Reshaping a minibinder for a Nematocida proteasome subunit

A methionine, with its flexible, greasy side chain, projects from a helix at this site on the target, proteasome subunit beta from Nematocida. Facing it is a 64-residue binder of three helices.

Target sequence: MDALFGVAGKNYVVLACDTMYRNNILVPKSDHNKCVEINDKAAVISGGNLGDCARVIHGVLEGVKYESIAHDLVITEQAFASTLQMEIHNNLRKSPVDVTSIVGGLSEGVGKLYMIDQYGACTSYKYMATGYCSPFFLTKMKMCHNEETPVEETVELLKEIYEGIKKRLVLNYGILHFCIITEDGIKQL

Starting binder: SDYMEQVKKRQERLLKRLEAIPNGGDSPRGRRIRKLKRRAAKAIKSKNFMLAELALSEAERLAN

Predicted starting complex, target first:
Amino acid sequence: MDALFGVAGKNYVVLACDTMYRNNILVPKSDHNKCVEINDKAAVISGGNLGDCARVIHGVLEGVKYESIAHDLVITEQAFASTLQMEIHNNLRKSPVDVTSIVGGLSEGVGKLYMIDQYGACTSYKYMATGYCSPFFLTKMKMCHNEETPVEETVELLKEIYEGIKKRLVLNYGILHFCIITEDGIKQL
Amino acid sequence: SDYMEQVKKRQERLLKRLEAIPNGGDSPRGRRIRKLKRRAAKAIKSKNFMLAELALSEAERLAN
Repeated sequence: MDALFGVAGKNYVVLACDTMYRNNILVPKSDHNKCVEINDKAAVISGGNLGDCARVIHGVLEGVKYESIAHDLVITEQAFASTLQMEIHNNLRKSPVDVTSIVGGLSEGVGKLYMIDQYGACTSYKYMATGYCSPFFLTKMKMCHNEETPVEETVELLKEIYEGIKKRLVLNYGILHFCIITEDGIKQL
Repeated sequence: SDYMEQVKKRQERLLKRLEAIPNGGDSPRGRRIRKLKRRAAKAIKSKNFMLAELALSEAERLAN
């Protein structure tokens, strides 16, 4: 089960995901399929079936880019998340997809997060996590989260929480991959 | 049908969002907001929900 995390703070969003793919020994290192940049202020991380994730995320991205260019519109994290939700929900009747996502973006200095599960349920909070990691992460973030915390400290907090999760759940997860959204753009680590 | 009910519910949600956006003043920014709201209304009616989401989101951002 993929580990996905999101934290929104003042003037930033941090998205984080585990680096462990089932077949990562045989997969080229140069591709970070879990994190897709929407534009310079928004990104999405996803988990579940790798083929479904690639197809659905890139399909939605191509569609919103087409409409954005055709009509001279900015792609916001909210618009991408709502479109992704609609696409996943529409597939439920014919060919359900195994895609769980966290969409993050920065709009007018305000960090926003949206989680879309494989059933098209969409929620938005200032901190979010998926799967087995969620209860421990949410408990820690409820105690520790502060929107005024600098982004660098939030990244270190996520690393500490993740190490705690690995010890408690005895999971063979890798190192976290980060997608950090600020006013200066997106930095992946 | 269940599909048609889903479409109508989505149209209703988007129309409520549309109505909540202030029309703005007589500035270029206000004129842009009103243009985007008209575009969103047409997109909602024609069930182009991707375009509707983009137009609504930009109008909301400009009105903020």

All structures and binding outcomes here are computed, not measured. Each variant is made from the baseline, the best design so far, and compared with it. Residues mentioned with numbers of 63 or above belong to the target, and the rest to the binder.

Problem. Binder Arg17 grazes target Gln78, Arg39 rests on His71 and hydrogen-bonds to its backbone, and loop residue Asn48 brushes Glu67. What's the verdict on Arg17 to Leu, Arg39 to Leu and Asn48 to Glu?

Solution. Unfavourable, with much weaker predicted binding. No reliable bound arrangement emerges. Glu48 might repel Glu67, but its effect cannot be separated from the others.

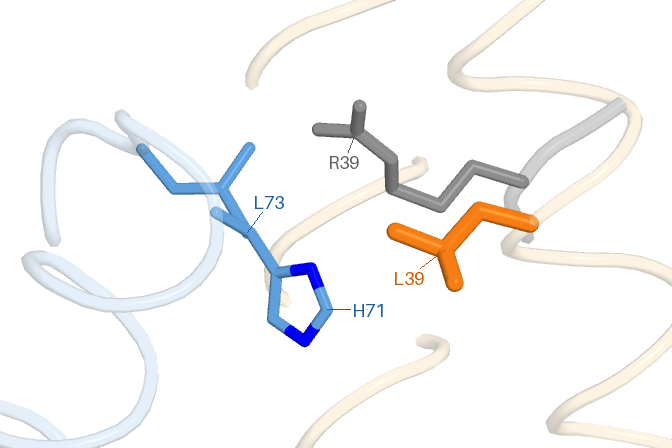
Arg39 to Leu, with the old side chain in gray, the new in orange, and target His71 and Leu73 in blue. Each close-up shows one of several predicted models, with close polar atoms joined by dashes; some don't hold up in repeat predictions, and the text doesn't count them.

Problem. Met4, in the binder's first helix, makes no lasting target contact. How would you characterise the outcome of Met4 to Phe?

Solution. Improved binding is predicted, and Phe4 enters the baseline. The ring finds no steady partner either, although Leu54 gains packing against target Ala79. The contacts offer no direct explanation.

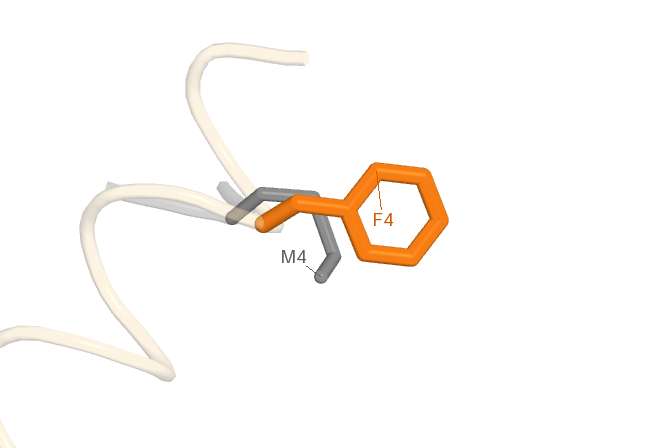
Met4 to Phe, with no target residue close enough to draw.

Problem. Asp2 has no steady partner in this baseline, Arg39 holds target His71, and Glu58 lies against Val74 and hydrogen-bonds to its backbone. Does a variant with Asp2 to Tyr, Arg39 to Ile and Glu58 to Gln gain or lose affinity?

Solution. It gains predicted affinity, and all three replacements carry forward. Tyr2 leans on Arg93, Ile39 skims His71 and Leu73, and Gln58 keeps the Val74 contacts while adding Leu73. Elsewhere, Asn48 hydrogen-bonds to Glu67 and Leu54 reaches Val64. A neutral amide may suit this nonpolar stretch better than a carboxylate, though no replacement can take sole credit.

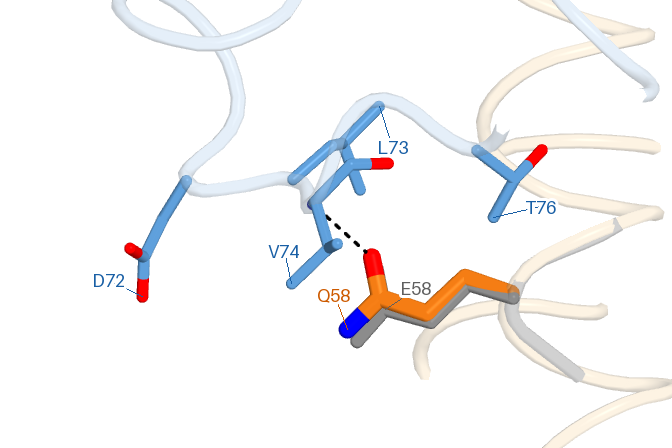
Glu58 to Gln beside target Asp72, Leu73, Val74 and Thr76.

Problem. Arg17 grazes target Gln78. In the binder's third helix, Leu54 nestles among Val64, Glu67, Leu73, Ile75 and Ala79, while Arg61 meets Thr76, hydrogen-bonds to Ser107 and forms a salt bridge with Glu77. Is binding lower or higher after Arg17 to Leu, Leu54 to Ser and Arg61 to Asn?

Solution. Far lower, by prediction, and the binder's placement is uncertain. Serine probably leaves the hydrophobic patch unfilled, and asparagine lacks the charge for a salt bridge. Leu17 may also contribute.

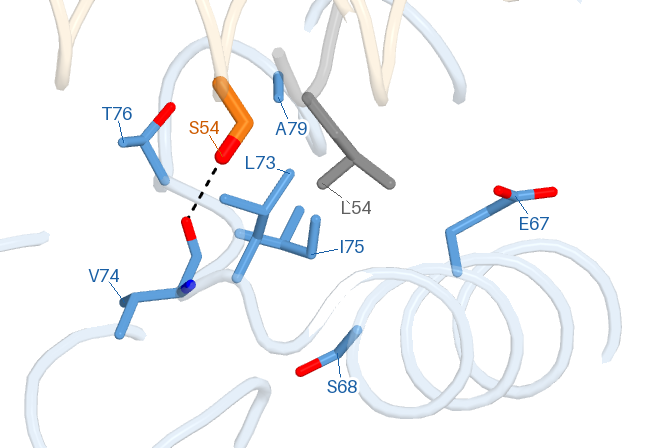
Leu54 to Ser among target residues including Glu67, Leu73, Ile75 and Ala79.

Problem. Leu36 brushes target Leu73, Phe49 covers the methionine, Met86, and Glu53 lies against Ala79 and Ser82, hydrogen-bonding to the latter. What's the verdict on Leu36 to Val, Phe49 to Ser and Glu53 to Arg?

Solution. Unfavourable: modelled binding is much weaker. Val36 meets Leu73, but Ser49 loses Met86 and Arg53 keeps only packing with Ser82. Leu54 also leaves Ala79. Losing the aromatic cover and the Ser82 bond plausibly outweighs new hydrogen bonds from Arg17 and Ser57 to Gln78.

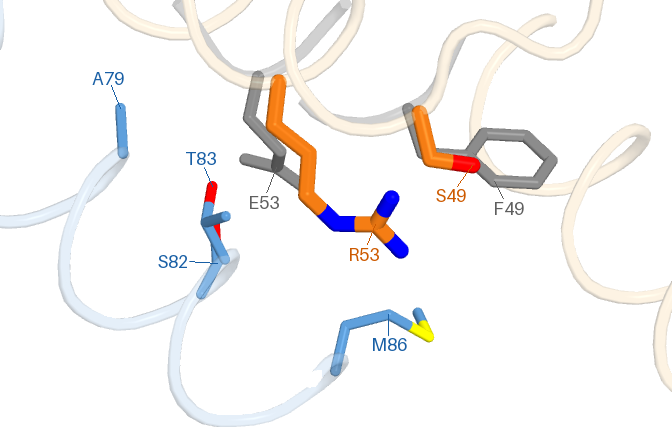
Glu53 to Arg and Phe49 to Ser, with target Ala79, Ser82, Thr83 and Met86.

Problem. Arg31, in the second helix, has no steady partner. Ser57 hydrogen-bonds to target Thr76 and sits against it and Gln78. How would you characterise Arg31 to Lys with Ser57 to Asp?

Solution. Predicted binding is severely impaired. Lys31 remains unengaged and Asp57 keeps the Thr76 bond, but Glu53 loses its Ala79 packing and Ser82 bond, and Met50 leaves Glu67. Its place at the interface makes Asp57 the likelier cause.

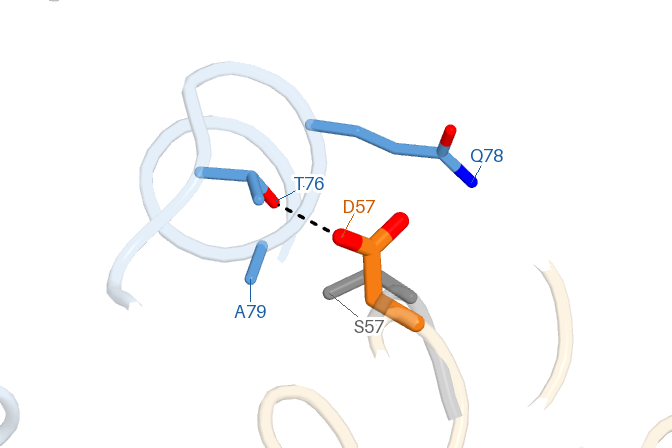
Ser57 to Asp near target Thr76, Gln78 and Ala79.

Problem. The baseline retains Ser57 against target Thr76 and Gln78. Does Ser57 to Asp alone gain or lose affinity?

Solution. It loses a great deal of predicted affinity, so this replacement suffices for the harm. Asp57 bonds to Thr76 and touches Ala79, yet the bond from Glu53 to Ser82 disappears again, and Met50 leaves Val64 and Glu67. A negative charge one turn from Glu53 may unsettle the helix's fit.

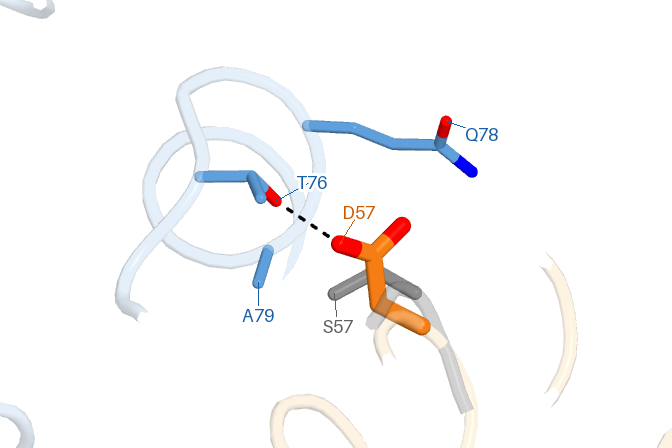
Ser57 to Asp alone, with target Thr76, Gln78 and Ala79.

Problem. Asn48 hydrogen-bonds to target Glu67, Leu51 lies across Glu67 and His71, and Gln58 holds Leu73 and Val74. Is binding lower or higher after Asn48 to Ile, Leu51 to Val and Gln58 to Ile?

Solution. Much lower in the prediction, with no dependable complex to inspect. Isoleucine side chains cannot make either amide's hydrogen bond, and valine has less reach than leucine. Any of these could matter.

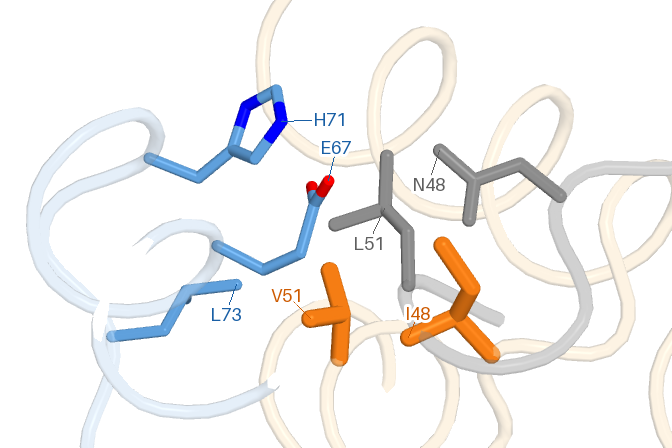
Leu51 to Val and Asn48 to Ile beside target Glu67, His71 and Leu73.

Problem. Arg10 rests on target Met86, and Leu51 on Glu67 and His71. What's the verdict on Arg10 to Leu with Leu51 to Ser?

Solution. Unfavourable, with far weaker binding expected. The binder finds no convincing placement. Serine probably cannot replace leucine's broad contact with the histidine ring, although Leu10 may share responsibility.

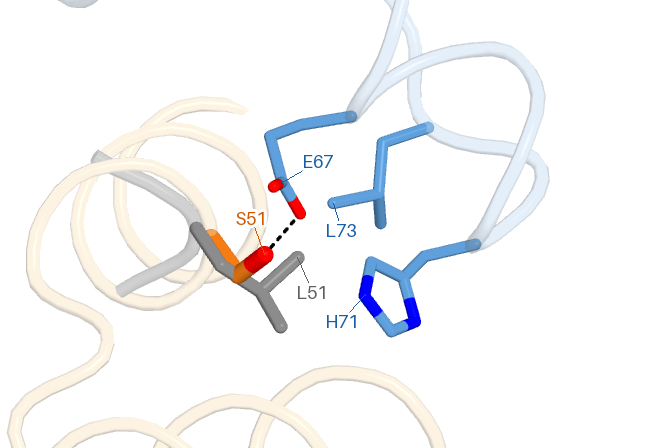
Leu51 to Ser facing target Glu67, His71 and Leu73.

Problem. Leu36, in the second helix, only just reaches target Leu73. How would you characterise Leu36 to Ile?

Solution. Predicted binding is essentially unchanged, and the baseline keeps Leu36. Ile36 settles against Leu73, Ile39 against His71, and Arg32 gains a salt bridge with Asp72. However, Leu54 loses Leu73 and Ser57 loses Gln78, so the changes seem to cancel.

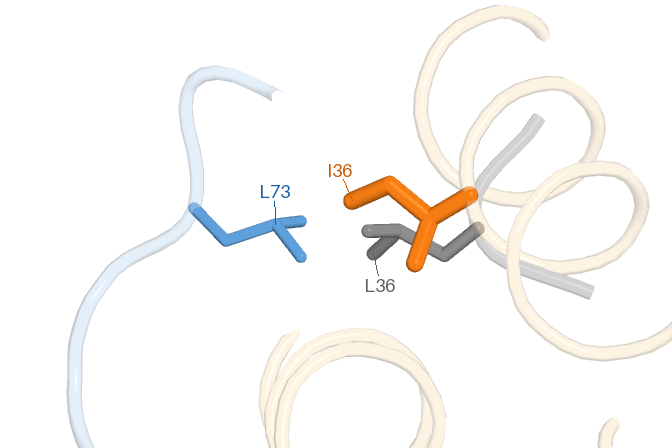
Leu36 to Ile next to target Leu73.

Problem. Arg17 grazes target Gln78, while Ser57 touches Gln78 and bonds to Thr76. Does Arg17 to Leu with Ser57 to Asn gain or lose affinity?

Solution. It loses predicted affinity heavily, leaving no trustworthy arrangement. Asparagine is neutral, so the results with Asp57 and Asn57 may reflect size as well as charge. Yet every variant containing Leu17 has lacked a reliable placement, which keeps that replacement under suspicion.

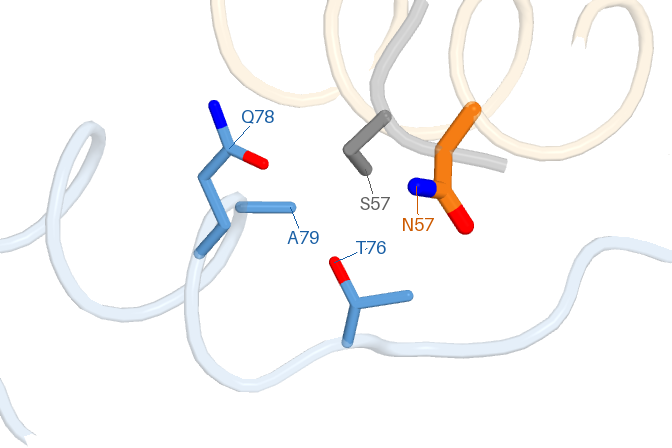
Ser57 to Asn near target Thr76, Gln78 and Ala79.

Problem. Leu36 brushes target Leu73, and Arg61 engages Thr76, Glu77 and Ser107. Is binding lower or higher after Leu36 to Phe and Arg61 to Asn?

Solution. Computed binding is much lower. Phe36 meets Leu73, but Asn61 merely skims Thr76, Ser107 and Glu108, and Arg32 loses its hydrogen bond to the Asp72 backbone. Arginine's reach and charge are probably missed, though the bulky ring may also disturb the second helix.

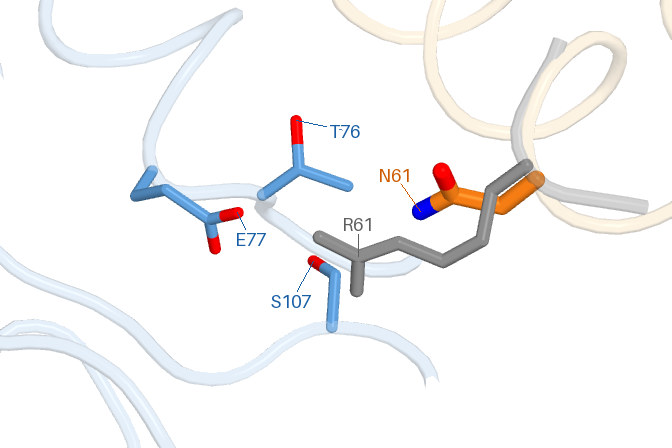
Arg61 to Asn with target Thr76, Glu77 and Ser107.

Problem. Met50 fits against target Gly63, Val64, Glu67 and Thr83, and Leu51 against Glu67 and His71. What's the verdict on Met50 to Leu with Leu51 to Thr?

Solution. Unfavourable: predicted binding falls sharply. Leu50 keeps the same partners, Thr51 touches His71 and hydrogen-bonds to Glu67, and Ala55 gains Leu73. Meanwhile Asn48 loses its Glu67 bond and Leu54 leaves Val64. These exchanges hardly explain so large a drop, but a need for leucine's nonpolar bulk would fit all the variants at position 51.

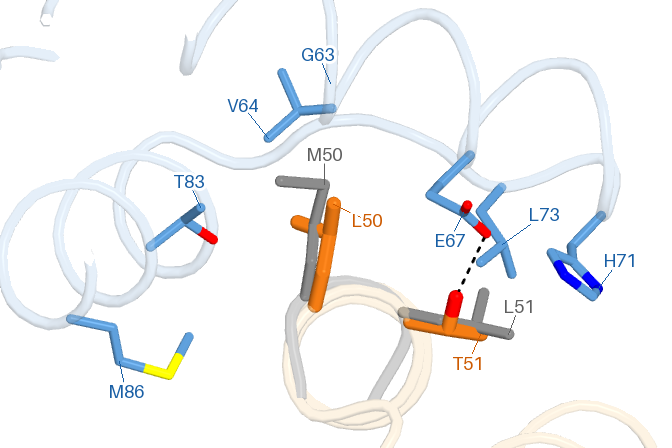
Met50 to Leu and Leu51 to Thr, with target residues including Gly63, Val64, Glu67, His71 and Thr83.

Problem. Ile39 skims target His71 and Leu73, Leu54 fills the patch around Ile75, and Gln58 bonds to the Val74 backbone. How would you characterise Ile39 to Gln, Leu54 to Trp and Gln58 to Val?

Solution. Modelled binding is greatly impaired, and the bound geometry is unresolved. Tryptophan may overfill the space that serine would underfill, while valine's side chain cannot keep the hydrogen bond. Neither effect is isolated.

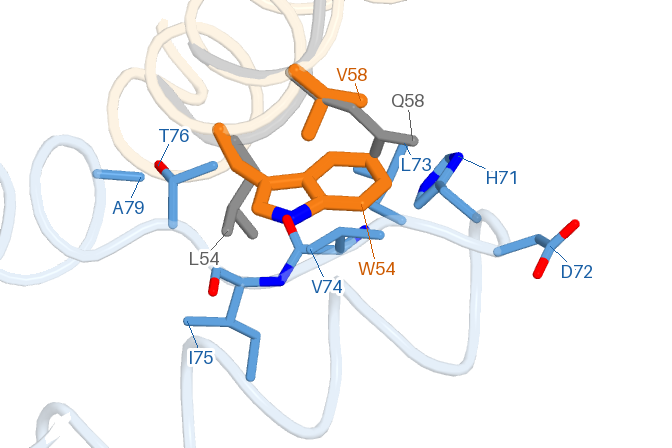
Leu54 to Trp and Gln58 to Val laid onto the baseline's pose, with target residues including Leu73, Val74, Ile75 and Ala79.

Problem. In the first helix, Leu14 has no steady partner and Arg17 grazes target Gln78. Does Leu14 to Ile with Arg17 to Glu gain or lose affinity?

Solution. It gains predicted affinity and becomes the baseline. Neither new residue holds the target, but Tyr3 gains Met86 and His89, and Phe4 gains Met86. Arg10 leaves Met86, Met50 leaves Glu67 and Ser57 leaves Gln78. The pair may act indirectly, shifting the helix so that its aromatic rings cover the methionine.

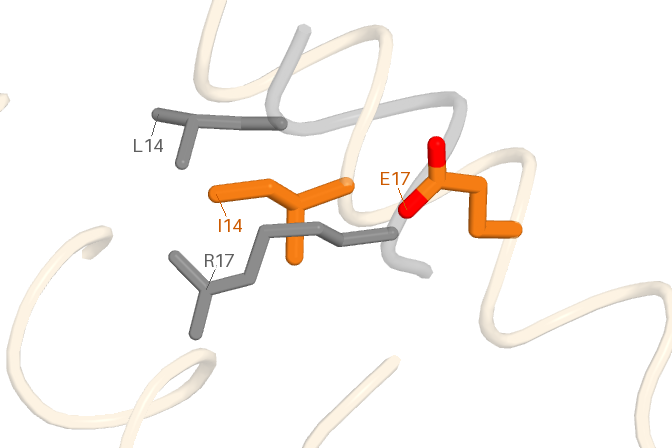
Arg17 to Glu and Leu14 to Ile, with the old binder laid onto the new pose and no target residue close enough to draw.

This variant is the best overall, with a confidently modelled interface and far better predicted binding than the start. It carries Tyr2, Phe4, Ile14, Glu17, Ile39 and Gln58.

Final binder: SYYFEQVKKRQERILKELEAIPNGGDSPRGRRIRKLKRIAAKAIKSKNFMLAELALSQAERLAN

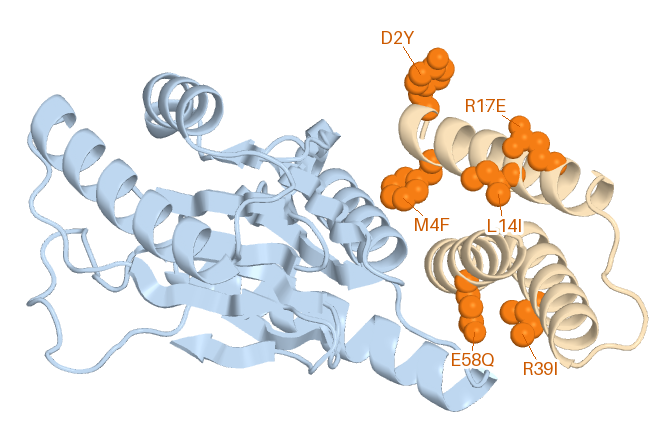
The final complex, with the target pale blue, the binder pale orange and side chains that differ from the start as orange spheres.

The predictions favour a hydrophobic centre on the binder's third helix: Met50 against target Gly63, Val64 and Thr83, Leu51 against Glu67 and His71, and Leu54 among Val64, Leu73, Ile75 and Ala79. Aromatic rings at binder positions 3, 4 and 49 surround target Met86. Around this centre they favour well-placed polar groups: amides at 48 and 58 for Glu67 and the Val74 backbone, glutamate at 53 for Ser82, a small serine at 57 for Thr76, and arginines at 32 and 61 for Asp72 and Glu77.

They argue most directly against aspartate at 57. On the less certain evidence of combined replacements, they also discourage shrinking Phe49, Leu51 or Arg61, resizing Leu54, reversing the charge at 53, and placing leucine at 17 or nonpolar side chains at 48 and 58.